The starting design was a 114-residue nanobody (VHH), modelled against a helix and the neighbouring loops of a bacterial TIM barrel protein.

Target sequence: MKLGIAIAPKEALPSAFVVFRDDIETSMKKAHDMGFDGVELALLDSSQIKVEAVGDLCQKFHLDIPMISSGQVYAQGSLCFSSPDKEVRDEAIACIKTLIDLAERFGSMVNIGRVRGPIEPNEPYEISENRFLDSLDVVAQYAAPKGVVIAVEPVNRYELNFINRVDEAFKVISKLSRPNIKIMPDTFHMNIEESSIEATFLNYKDYIVYIHFADSNRLAPGMGHLNFPNIINVLKTAGYEGYVTAEILPHPTPDEAAMRAAKYLKTLLT

Starting nanobody: QVQLVESGGGLVQAEGSLRLSCLVSGDIFSTAIIGWYRQAPGKQREFVARISSDGSTLYADSVRGRFTISKDNSKKTLYLQMGSLQPEDTAVYYCRLRNKESYWGQGTQVTVSS

Backbone model:
Amino acid sequence: MKLGIAIAPKEALPSAFVVFRDDIETSMKKAHDMGFDGVELALLDSSQIKVEAVGDLCQKFHLDIPMISSGQVYAQGSLCFSSPDKEVRDEAIACIKTLIDLAERFGSMVNIGRVRGPIEPNEPYEISENRFLDSLDVVAQYAAPKGVVIAVEPVNRYELNFINRVDEAFKVISKLSRPNIKIMPDTFHMNIEESSIEATFLNYKDYIVYIHFADSNRLAPGMGHLNFPNIINVLKTAGYEGYVTAEILPHPTPDEAAMRAAKYLKTLLT
Amino acid sequence: QVQLVESGGGLVQAEGSLRLSCLVSGDIFSTAIIGWYRQAPGKQREFVARISSDGSTLYADSVRGRFTISKDNSKKTLYLQMGSLQPEDTAVYYCRLRNKESYWGQGTQVTVSS
């Protein structure tokens, strides 16, 4: 397993769940110095970075970019895939396509979390779900010839009323014939929604391609009550060799949160 | 009150050009996301282009390379330079400003004749 950390450029929205939001070089240097193997980039669209400069920094600091996260797409006025408004869906799709182009350049995946949107309250469930599926199909089709995987992230019921558990994500994505659509769980959300975090990782091991680590309180692993030693042992048993990425609150400070996560997880990953 | 007034629409031949303008009243222009949307007869409104507060641009695939969005914060005006126009570009073009709320203009008609 490889260790990642979520970062964003200075221009990231205040609501972004990232640890570092310095200039990209400073953030990547910190990640390198703390012993992370890669960084997840939380972007609004591709215009927030200079692709060749970031590629050079990856080589300089020996860092991968395993994931480009799309949470900021939703945060800018509720752009999402399930919207009843075609112009909203079209704009969300356009944003995600720019992230897919970046992902092709870096060898990254792209996540679909809150940008999937809600089930709308004044229509049947399947109507909202079908708009989401149509939008997801478009971006997956765009991503496929580029070798880019789209990872759907279940989020807890307090944040969105659609795809709260891994089994729900599996059921929904199975309605599309797209082999490049996979699942990425988050241990913070799983603590709220799953009856067993460990059983979920075993049962869905063939569909899980990326994992967010956050403790029960969304702080660094080790600062809450989740059993990360047991979770990591289950992931090893499942044969998971991908990234586990800290997507945590930057408390008490960004540097201290990142250092605590790295130190704690490195002892468990070895 | 935030008001958006579009202008610059009209009739143009295929392969022609037009420049649309959207004048915004109110202090939120420079900090908002502002964009163009269009609605052809009998179709849903669709995204065309947007510009963020930092000047970052985003285009729909159907207009990429043909249309250029820009803004002038001092004039509180959003622009759309439309080139290589085709009959399929015929629509009412709407200006939209977003921050906490969404504000729409009344629209300007663009008609591209073959």
């Amino acid at each position: 397993m490889k260790l990642g950390i979520a970062i964003a450029p200075k221009e990231a929205l205040p609501s972004a769940f990232v640890v570092f939001r310095d200039d990209i070089e400073t953030s990547m240097k910190k990640a390198h110095d703390m012993g992370f193997d890669g960084v997840e980039l939380a972007l609004l669209d591709s215009s927030q970075i200079k692709v060749e400069a970031v590629g050079d920094l990856c080589q300089k600091f020996h860092l991968d970019i395993p994931m480009i996260s799309s949470g900021q797409v939703y945060a800018q006025g509720s752009l999402c895939f399930s919207s009843p408004d075609k112009e909203v869906r079209d704009e969300a799709i356009a944003c995600i396509k720019t992230l897919i182009d970046l992902a092709e350049r870096f060898g990254s995946m792209v996540n679909i979390g809150r940008v999937r949107g809600p089930i709308e309250p004044n229509e049947p469930y399947e109507i909202s779900e079908n708009r989401f599926l149509d939008s997801l199909d478009v971006v997956a089709q765009y991503a496929a010839p580029k070798g880019v995987v789209i990872a759907v992230e279940p989020v807890n019921r307090y944040e969105l009323n659609f795809i709260n558990r891994v089994d729900e994500a599996f059921k929904v994505i199975s309605k599309l014939s797209r082999p490049n659509i996979k699942i990425m769980p988050d241990t913070f959300h799983m603590n709220i929604e799953e009856s067993s975090i460990e059983a979920t990782f075993l049962n869905y091991k063939d569909y899980i391609v990326y994992i967010h680590f956050a403790d029960s309180n969304r702080l660094a692993p080790g600062m809450g009550h989740l059993n990360f030693p047991n979770i990591i042992n289950v992931l090893k048993t499942a044969g998971y060799e991908g990234y586990v990425t800290a997507e945590i609150l930057p408390h008490p400070t960004p540097d201290e949160a990142a250092m605590r996560a790295a130190k704690y997880l490195k002892t468990l990953l070895t | 009150q935030v008001q958006l007034v579009e202008s610059g629409g009209g009739l143009v031949q295929a392969e022609g050009s037009l420049r649309l303008s959207c004048l915004v009243s109110g202090d939120i222009f420079s900090t908002a996301i502002i964009g163009w949307y269009r609605q052809a007869p009998g179709k849903q409104r669709e995204f065309v282009a947007r510009i963020s507060s930092d000047g970052s641009t985003l285009y729909a695939d159907s207009v990429r390379g043909r249309f250029t969005i820009s803004k002038d914060n001092s004039k509180k005006t959003l622009y759309l330079q439309m080139g290589s126009l085709q009959p399929e570009d015929t629509a009412v073009y709407y200006c939209r400003l977003r921050n906490k709320e969404s504000y729409w203009g009344q629209g300007t008609q663009v008609t591209v004749s073959s």

None of these binders was made or assayed, so all structures and binding effects are predictions. Residues are numbered sequentially along each chain, without an antibody numbering scheme.

The nanobody met the helix largely through its framework. Its Tyr37 hydrogen-bonded to target Glu91, and its Phe47 lay against target Asp90, Glu91 and Ala94. Binder Arg45, Glu46 and Asp61 formed salt bridges with target Glu87, Lys86 and Lys97, respectively.

The complementarity-determining regions (CDRs) completed the interface. Ile33 in CDR1 rested against target Gln76. In CDR2, Arg50 paired with target Asp45 and Glu91 and hydrogen-bonded to Gln76, while Leu58 covered target Ala94 and Cys95. Arg98 in CDR3 also paired with target Glu91.

## Variant 1: Leu58Tyr + Arg98Leu

Predicted binding was weaker with Leu58Tyr + Arg98Leu than with the starting design. The variant could not be placed reliably on the target, so only the old contacts offered clues. Leucine at binder position 98 could not have kept the salt bridge to target Glu91, and tyrosine may have been too bulky for the site over target Ala94 and Cys95. Either substitution could have been responsible, and neither was kept.

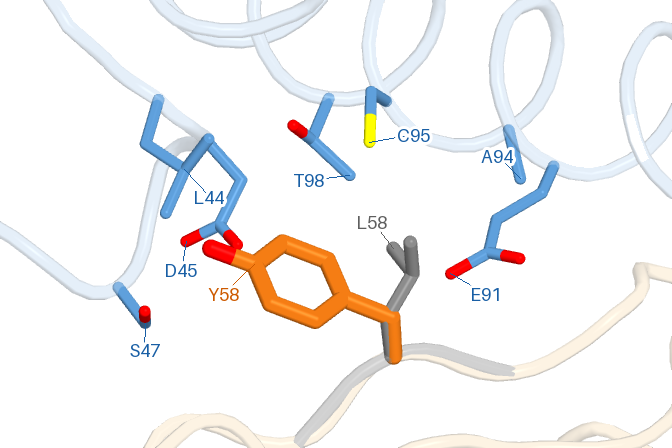
Leu58Tyr is laid onto the starting pose near target Asp45, Ala94, Cys95 and Thr98, with the old side chain gray, the new one orange and target residues blue. These views use one predicted model apiece and draw its polar contacts as dashes; the text counts only contacts that most of the models share.

## Variant 2: Ala32Gly + Ser52Thr + Leu58Val

Ala32Gly + Ser52Thr + Leu58Val gave stronger predicted binding than the starting design. Binder Val58 kept leucine's contacts with target Ala94 and Cys95 and added Asp45 and Thr98. Valine is shorter and branches closer to the backbone, which may have let this part of CDR2 settle more snugly against the helix.

Binder Thr52 only grazed target Leu44, and position 32 made no lasting contact before or after. Valine thus offered the most visible explanation, although this variant did not isolate it. All three substitutions were carried forward in the best design so far.

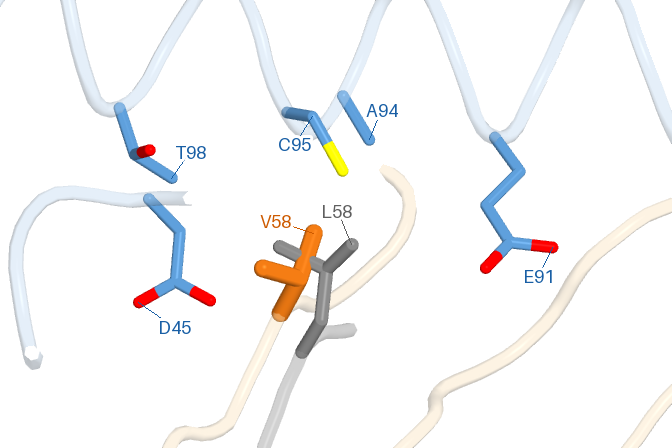
Leu58Val is shown with target Asp45, Glu91, Ala94, Cys95 and Thr98.

## Variant 3: Thr31Lys + Asp54Gly + Val58Leu

With Thr31Lys + Asp54Gly + Val58Leu, predicted binding was much weaker than for the best design so far, and no dependable model of the complex emerged. Binder Thr31 had made no steady contact, Asp54 had brushed target Glu11 and Gln48, and Val58 had fitted against the helix. Restoring leucine may have undone that fit, but the added positive charge or the lost carboxylate could also have mattered. The set was discarded.

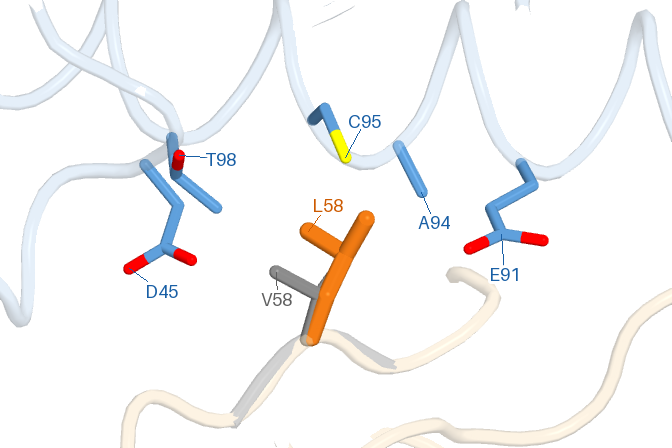
Val58Leu is overlaid on the earlier pose beside target Asp45, Ala94, Cys95 and Thr98.

## Variant 4: Arg50Asp + Thr57Asp + Tyr59Asn

Arg50Asp + Thr57Asp + Tyr59Asn made predicted binding far weaker and was not kept. The new arrangement was uncertain, but binder Arg50 had formed salt bridges with target Asp45 and Glu91, and an aspartate facing those carboxylates would probably have been repelled. Binder Thr57 had made a backbone hydrogen bond with target Ser47, and binder Tyr59 had lightly touched target Ala94. Their replacements could not be judged apart from the charge reversal.

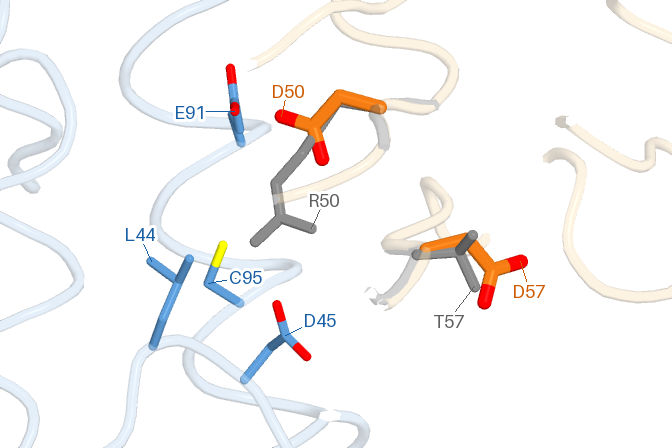
Arg50Asp and Thr57Asp are placed on the earlier pose with target Leu44, Asp45, Glu91 and Cys95.

## Variant 5: Asp54Glu

The single substitution Asp54Glu made predicted binding much stronger, and this became the best design so far. Binder Asp54 had made glancing contact with target Glu11 and Gln48, whereas Glu54 only skimmed Glu11. Glutamate keeps the negative charge and adds a methylene group, giving more reach and flexibility. The gain belonged to this substitution, but so light a contact between like-charged residues did not explain it.

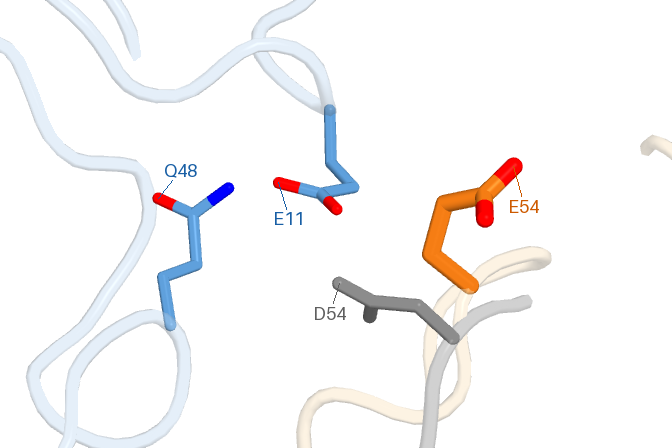
Asp54Glu appears beside target Glu11 and Gln48.

## Variant 6: Arg50Asn + Ser56Asn + Thr57Lys

Much weaker predicted binding followed from Arg50Asn + Ser56Asn + Thr57Lys, and the binder's placement became unreliable. Asparagine is neutral and short, so it could not have reproduced the salt bridges from binder Arg50 to target Asp45 and Glu91, and it may not have reached target Gln76. That loss was a plausible cause, though binder positions 56 and 57, both near target Ser47, changed too. None of these substitutions was retained.

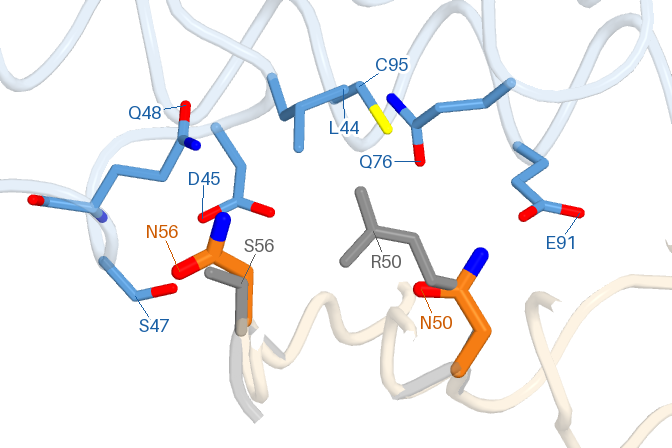
Arg50Asn and Ser56Asn are laid onto the earlier pose among target Asp45, Ser47, Gln48, Gln76 and Glu91.

## Variant 7: Glu54Lys

Glu54Lys left predicted binding far weaker, so glutamate stayed. Because binder position 54 lay near target Glu11, a lysine might have been expected to form a salt bridge, yet the variant had no well-defined bound position. The earlier contacts did not account for this. A nearby charge on the target was evidently too little information for choosing this side chain.

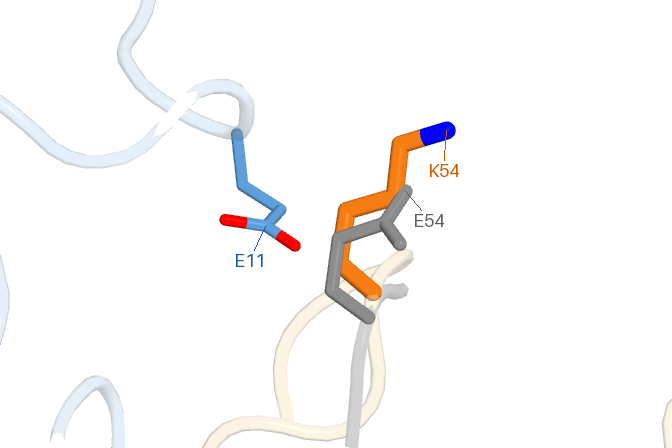
Glu54Lys is shown with target Glu11.

## Variant 8: Ser53Gly + Ser56Gly

Predicted binding became stronger with Ser53Gly + Ser56Gly, and both substitutions joined the best design so far. Binder position 53 had no persistent contact in either form. Binder Gly56 still brushed target Asp45 and Ser47 but no longer touched Gln48. Farther away, binder Phe47 gained a backbone hydrogen bond with target Asp90.

Glycine permits backbone angles that other residues disfavor, so CDR2 may have relaxed in a way that improved the seating of the framework. The share of each glycine remained unknown.

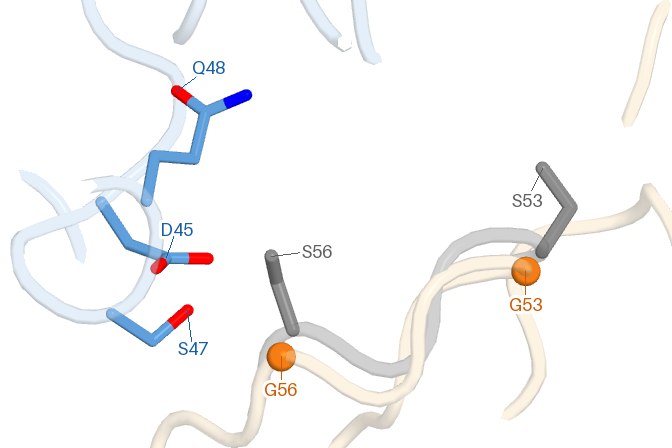
Ser53Gly and Ser56Gly are drawn with target Asp45, Ser47 and Gln48.

## Variant 9: Glu54His + Tyr59Trp

For Glu54His + Tyr59Trp, predicted binding was much weaker, and the pair was dropped. The complex could not be modelled with confidence. In the best design so far, binder Glu54 now rested against target Glu11, while binder Tyr59 only just reached target Ala94. Losing glutamate was a likely cause, given variants 5 and 7, but the larger ring of tryptophan may also have interfered.

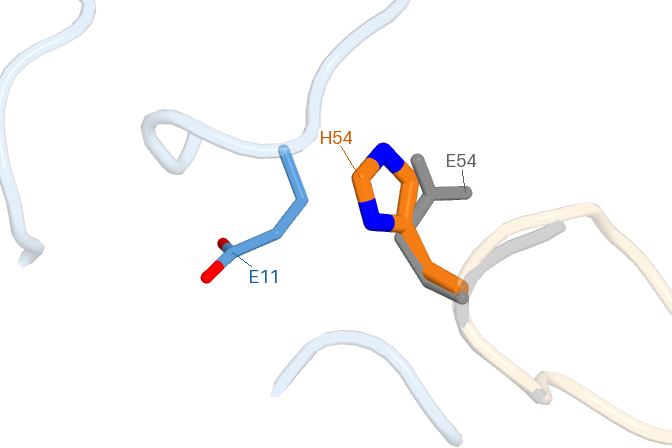
Glu54His is seen next to target Glu11.

## Variant 10: Val58Leu

On its own, Val58Leu gave weaker predicted binding. Leucine kept contact with target Ala94 and Cys95 but lost Asp45 and Thr98. Binder Arg50 also lost its hydrogen bond to target Gln76 and its packing against Glu91, although binder Arg45 gained packing against target Glu87.

The longer side chain probably shifted CDR2 enough to disturb neighbouring contacts. This variant isolated the preference for valine that variant 2 had only suggested, and Val58 was retained.

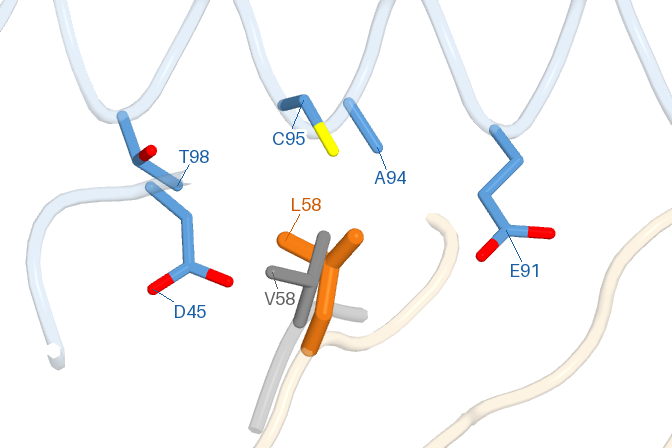
Val58Leu is shown among target Asp45, Glu91, Ala94, Cys95 and Thr98.

## Variant 11: Gly56Ser + Lys100Leu

Gly56Ser + Lys100Leu produced far weaker predicted binding and was set aside. Binder Ser56 formed a hydrogen bond to target Ser47, and binder Arg64 gained a salt bridge to target Asp101. However, the backbone hydrogen bonds joining binder Arg45 to target Glu87 and binder Phe47 to target Asp90 disappeared.

These framework losses may have outweighed the new bonds. Binder position 100 made no steady contact in either form, but an indirect effect of removing its charge could not be excluded.

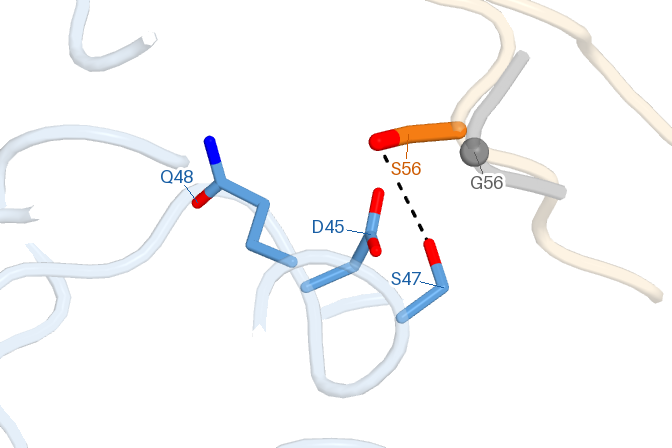
Gly56Ser appears with target Asp45, Ser47 and Gln48.

## Variant 12: Ile33Thr + Glu54Gly + Val58Leu

Predicted binding was much weaker after Ile33Thr + Glu54Gly + Val58Leu. Binder Thr33 replaced packing against target Gln76 with a hydrogen bond, Gly54 lost contact with target Glu11, and Leu58 again missed target Asp45 and Thr98. Binder Arg50 and Arg98 both lost their hydrogen bonds to target Gln76, and Arg50 no longer lay against target Glu91.

The drop exceeded that from Val58Leu alone, suggesting that at least one of the other substitutions added to the cost. The best design so far was unchanged.

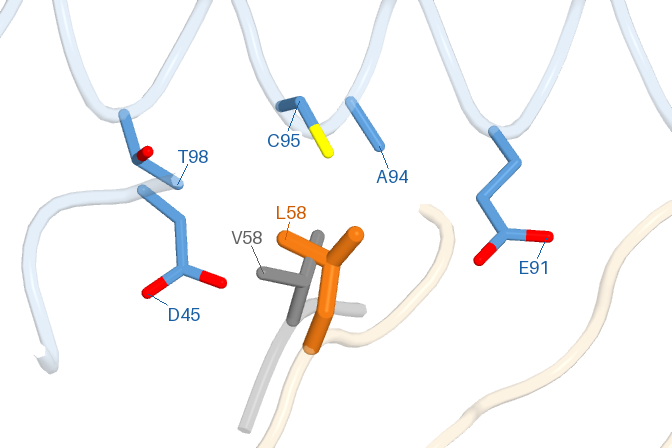
Val58Leu is drawn beside target Asp45, Glu91, Ala94, Cys95 and Thr98.

## Variant 13: Arg98Val

Arg98Val made predicted binding far weaker, with no trustworthy placement on the target. Binder Arg98 had formed a salt bridge with target Glu91 and a hydrogen bond to the backbone of target Gln76. Arginine can span such partners with its long chain and charged guanidinium group, whereas valine's side chain lacks the reach, the charge and the hydrogen-bond donors. Losing these links probably explained the result, and arginine was kept.

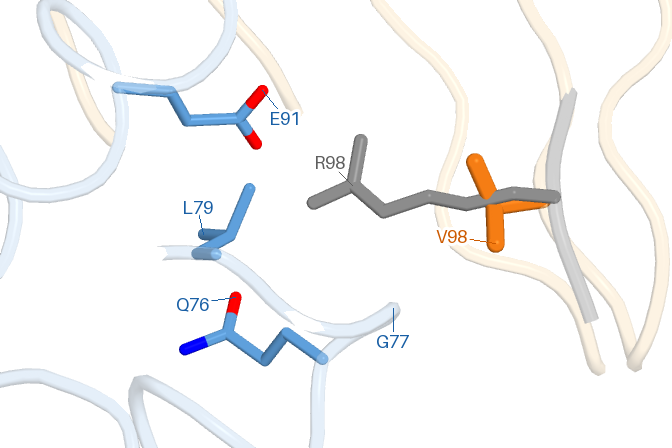
Arg98Val is overlaid on the earlier pose with target Gln76, Gly77, Leu79 and Glu91.

## Variant 14: Ile33Thr + Val58Pro

The pair Ile33Thr + Val58Pro led to much weaker predicted binding and was rejected. Its contacts could not be assigned reliably. Proline restricts the backbone and lacks an amide hydrogen, so it may have distorted the binder strand that had held Val58 against target Ala94 and Cys95. Threonine may also have been a poor replacement for binder Ile33 against target Gln76, but it was not examined alone.

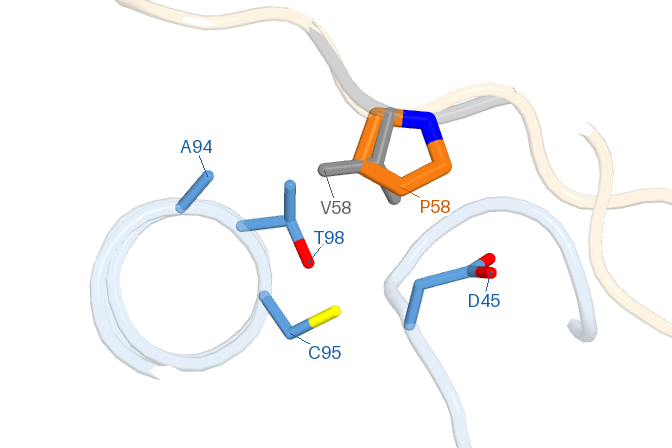
Val58Pro is placed on the earlier pose near target Asp45, Ala94, Cys95 and Thr98.

## Variant 15: Ile33Met + Arg50Leu + Arg96Gln

With Ile33Met + Arg50Leu + Arg96Gln, predicted binding was far weaker, and the bound arrangement was unresolved. Leucine could not have supplied binder Arg50's salt bridge to target Asp45 or its hydrogen bond to Gln76. Methionine changed the shape presented to target Gln76, and replacing binder Arg96, which had grazed target Val88, removed another positive charge near an acidic surface. Any of these could have contributed, and none was carried forward.

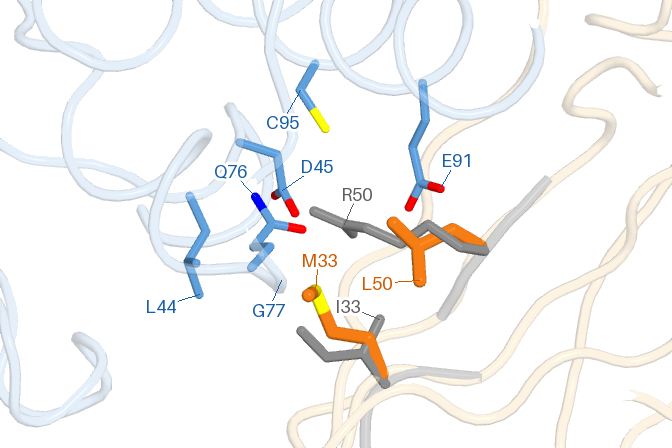
Arg50Leu and Ile33Met are laid onto the earlier pose with target Leu44, Asp45, Gln76, Gly77, Glu91 and Cys95.

## The final design and the target's preferences

Variant 8 was the best design overall, with a confidently modelled interface and much stronger predicted binding than the start. It carried Ala32Gly + Ser52Thr + Ser53Gly + Asp54Glu + Ser56Gly + Leu58Val.

Final nanobody: QVQLVESGGGLVQAEGSLRLSCLVSGDIFSTGIIGWYRQAPGKQREFVARITGEGGTVYADSVRGRFTISKDNSKKTLYLQMGSLQPEDTAVYYCRLRNKESYWGQGTQVTVSS

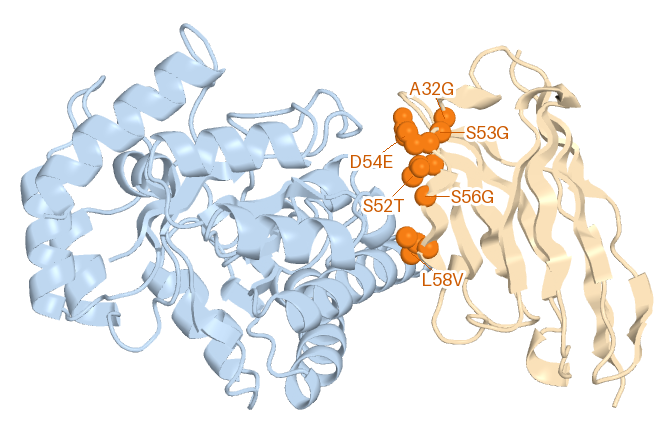
The whole final complex is shown with the target pale blue, the binder pale orange and the side chains that differ from the start as orange spheres.

The predictions favored long, positive, hydrogen-bonding side chains facing target Asp45, Gln76 and Glu91. The evidence was direct for binder Arg98. It was suggestive for Arg50 and for the nonpolar Ile33 beside target Gln76, since these were changed only in combinations. Binder Tyr37, Gln44, Arg45, Glu46, Phe47 and Asp61 supplied packing and polar contacts along the target helix, although no alternatives were tried there.

In the binder's CDR2, the predictions favored compact valine at position 58, over target Ala94 and Cys95, and glutamate at position 54, despite the like charge of target Glu11. Glycines at positions 53 and 56 were favored as a pair. The predictions argued against removing either interface arginine, or placing lysine at 54 or leucine at 58. Less directly, they disfavored tyrosine or proline at 58, and new local hydrogen bonds that came at the expense of those already linking the binder to target Gln76, Glu87 and Asp90.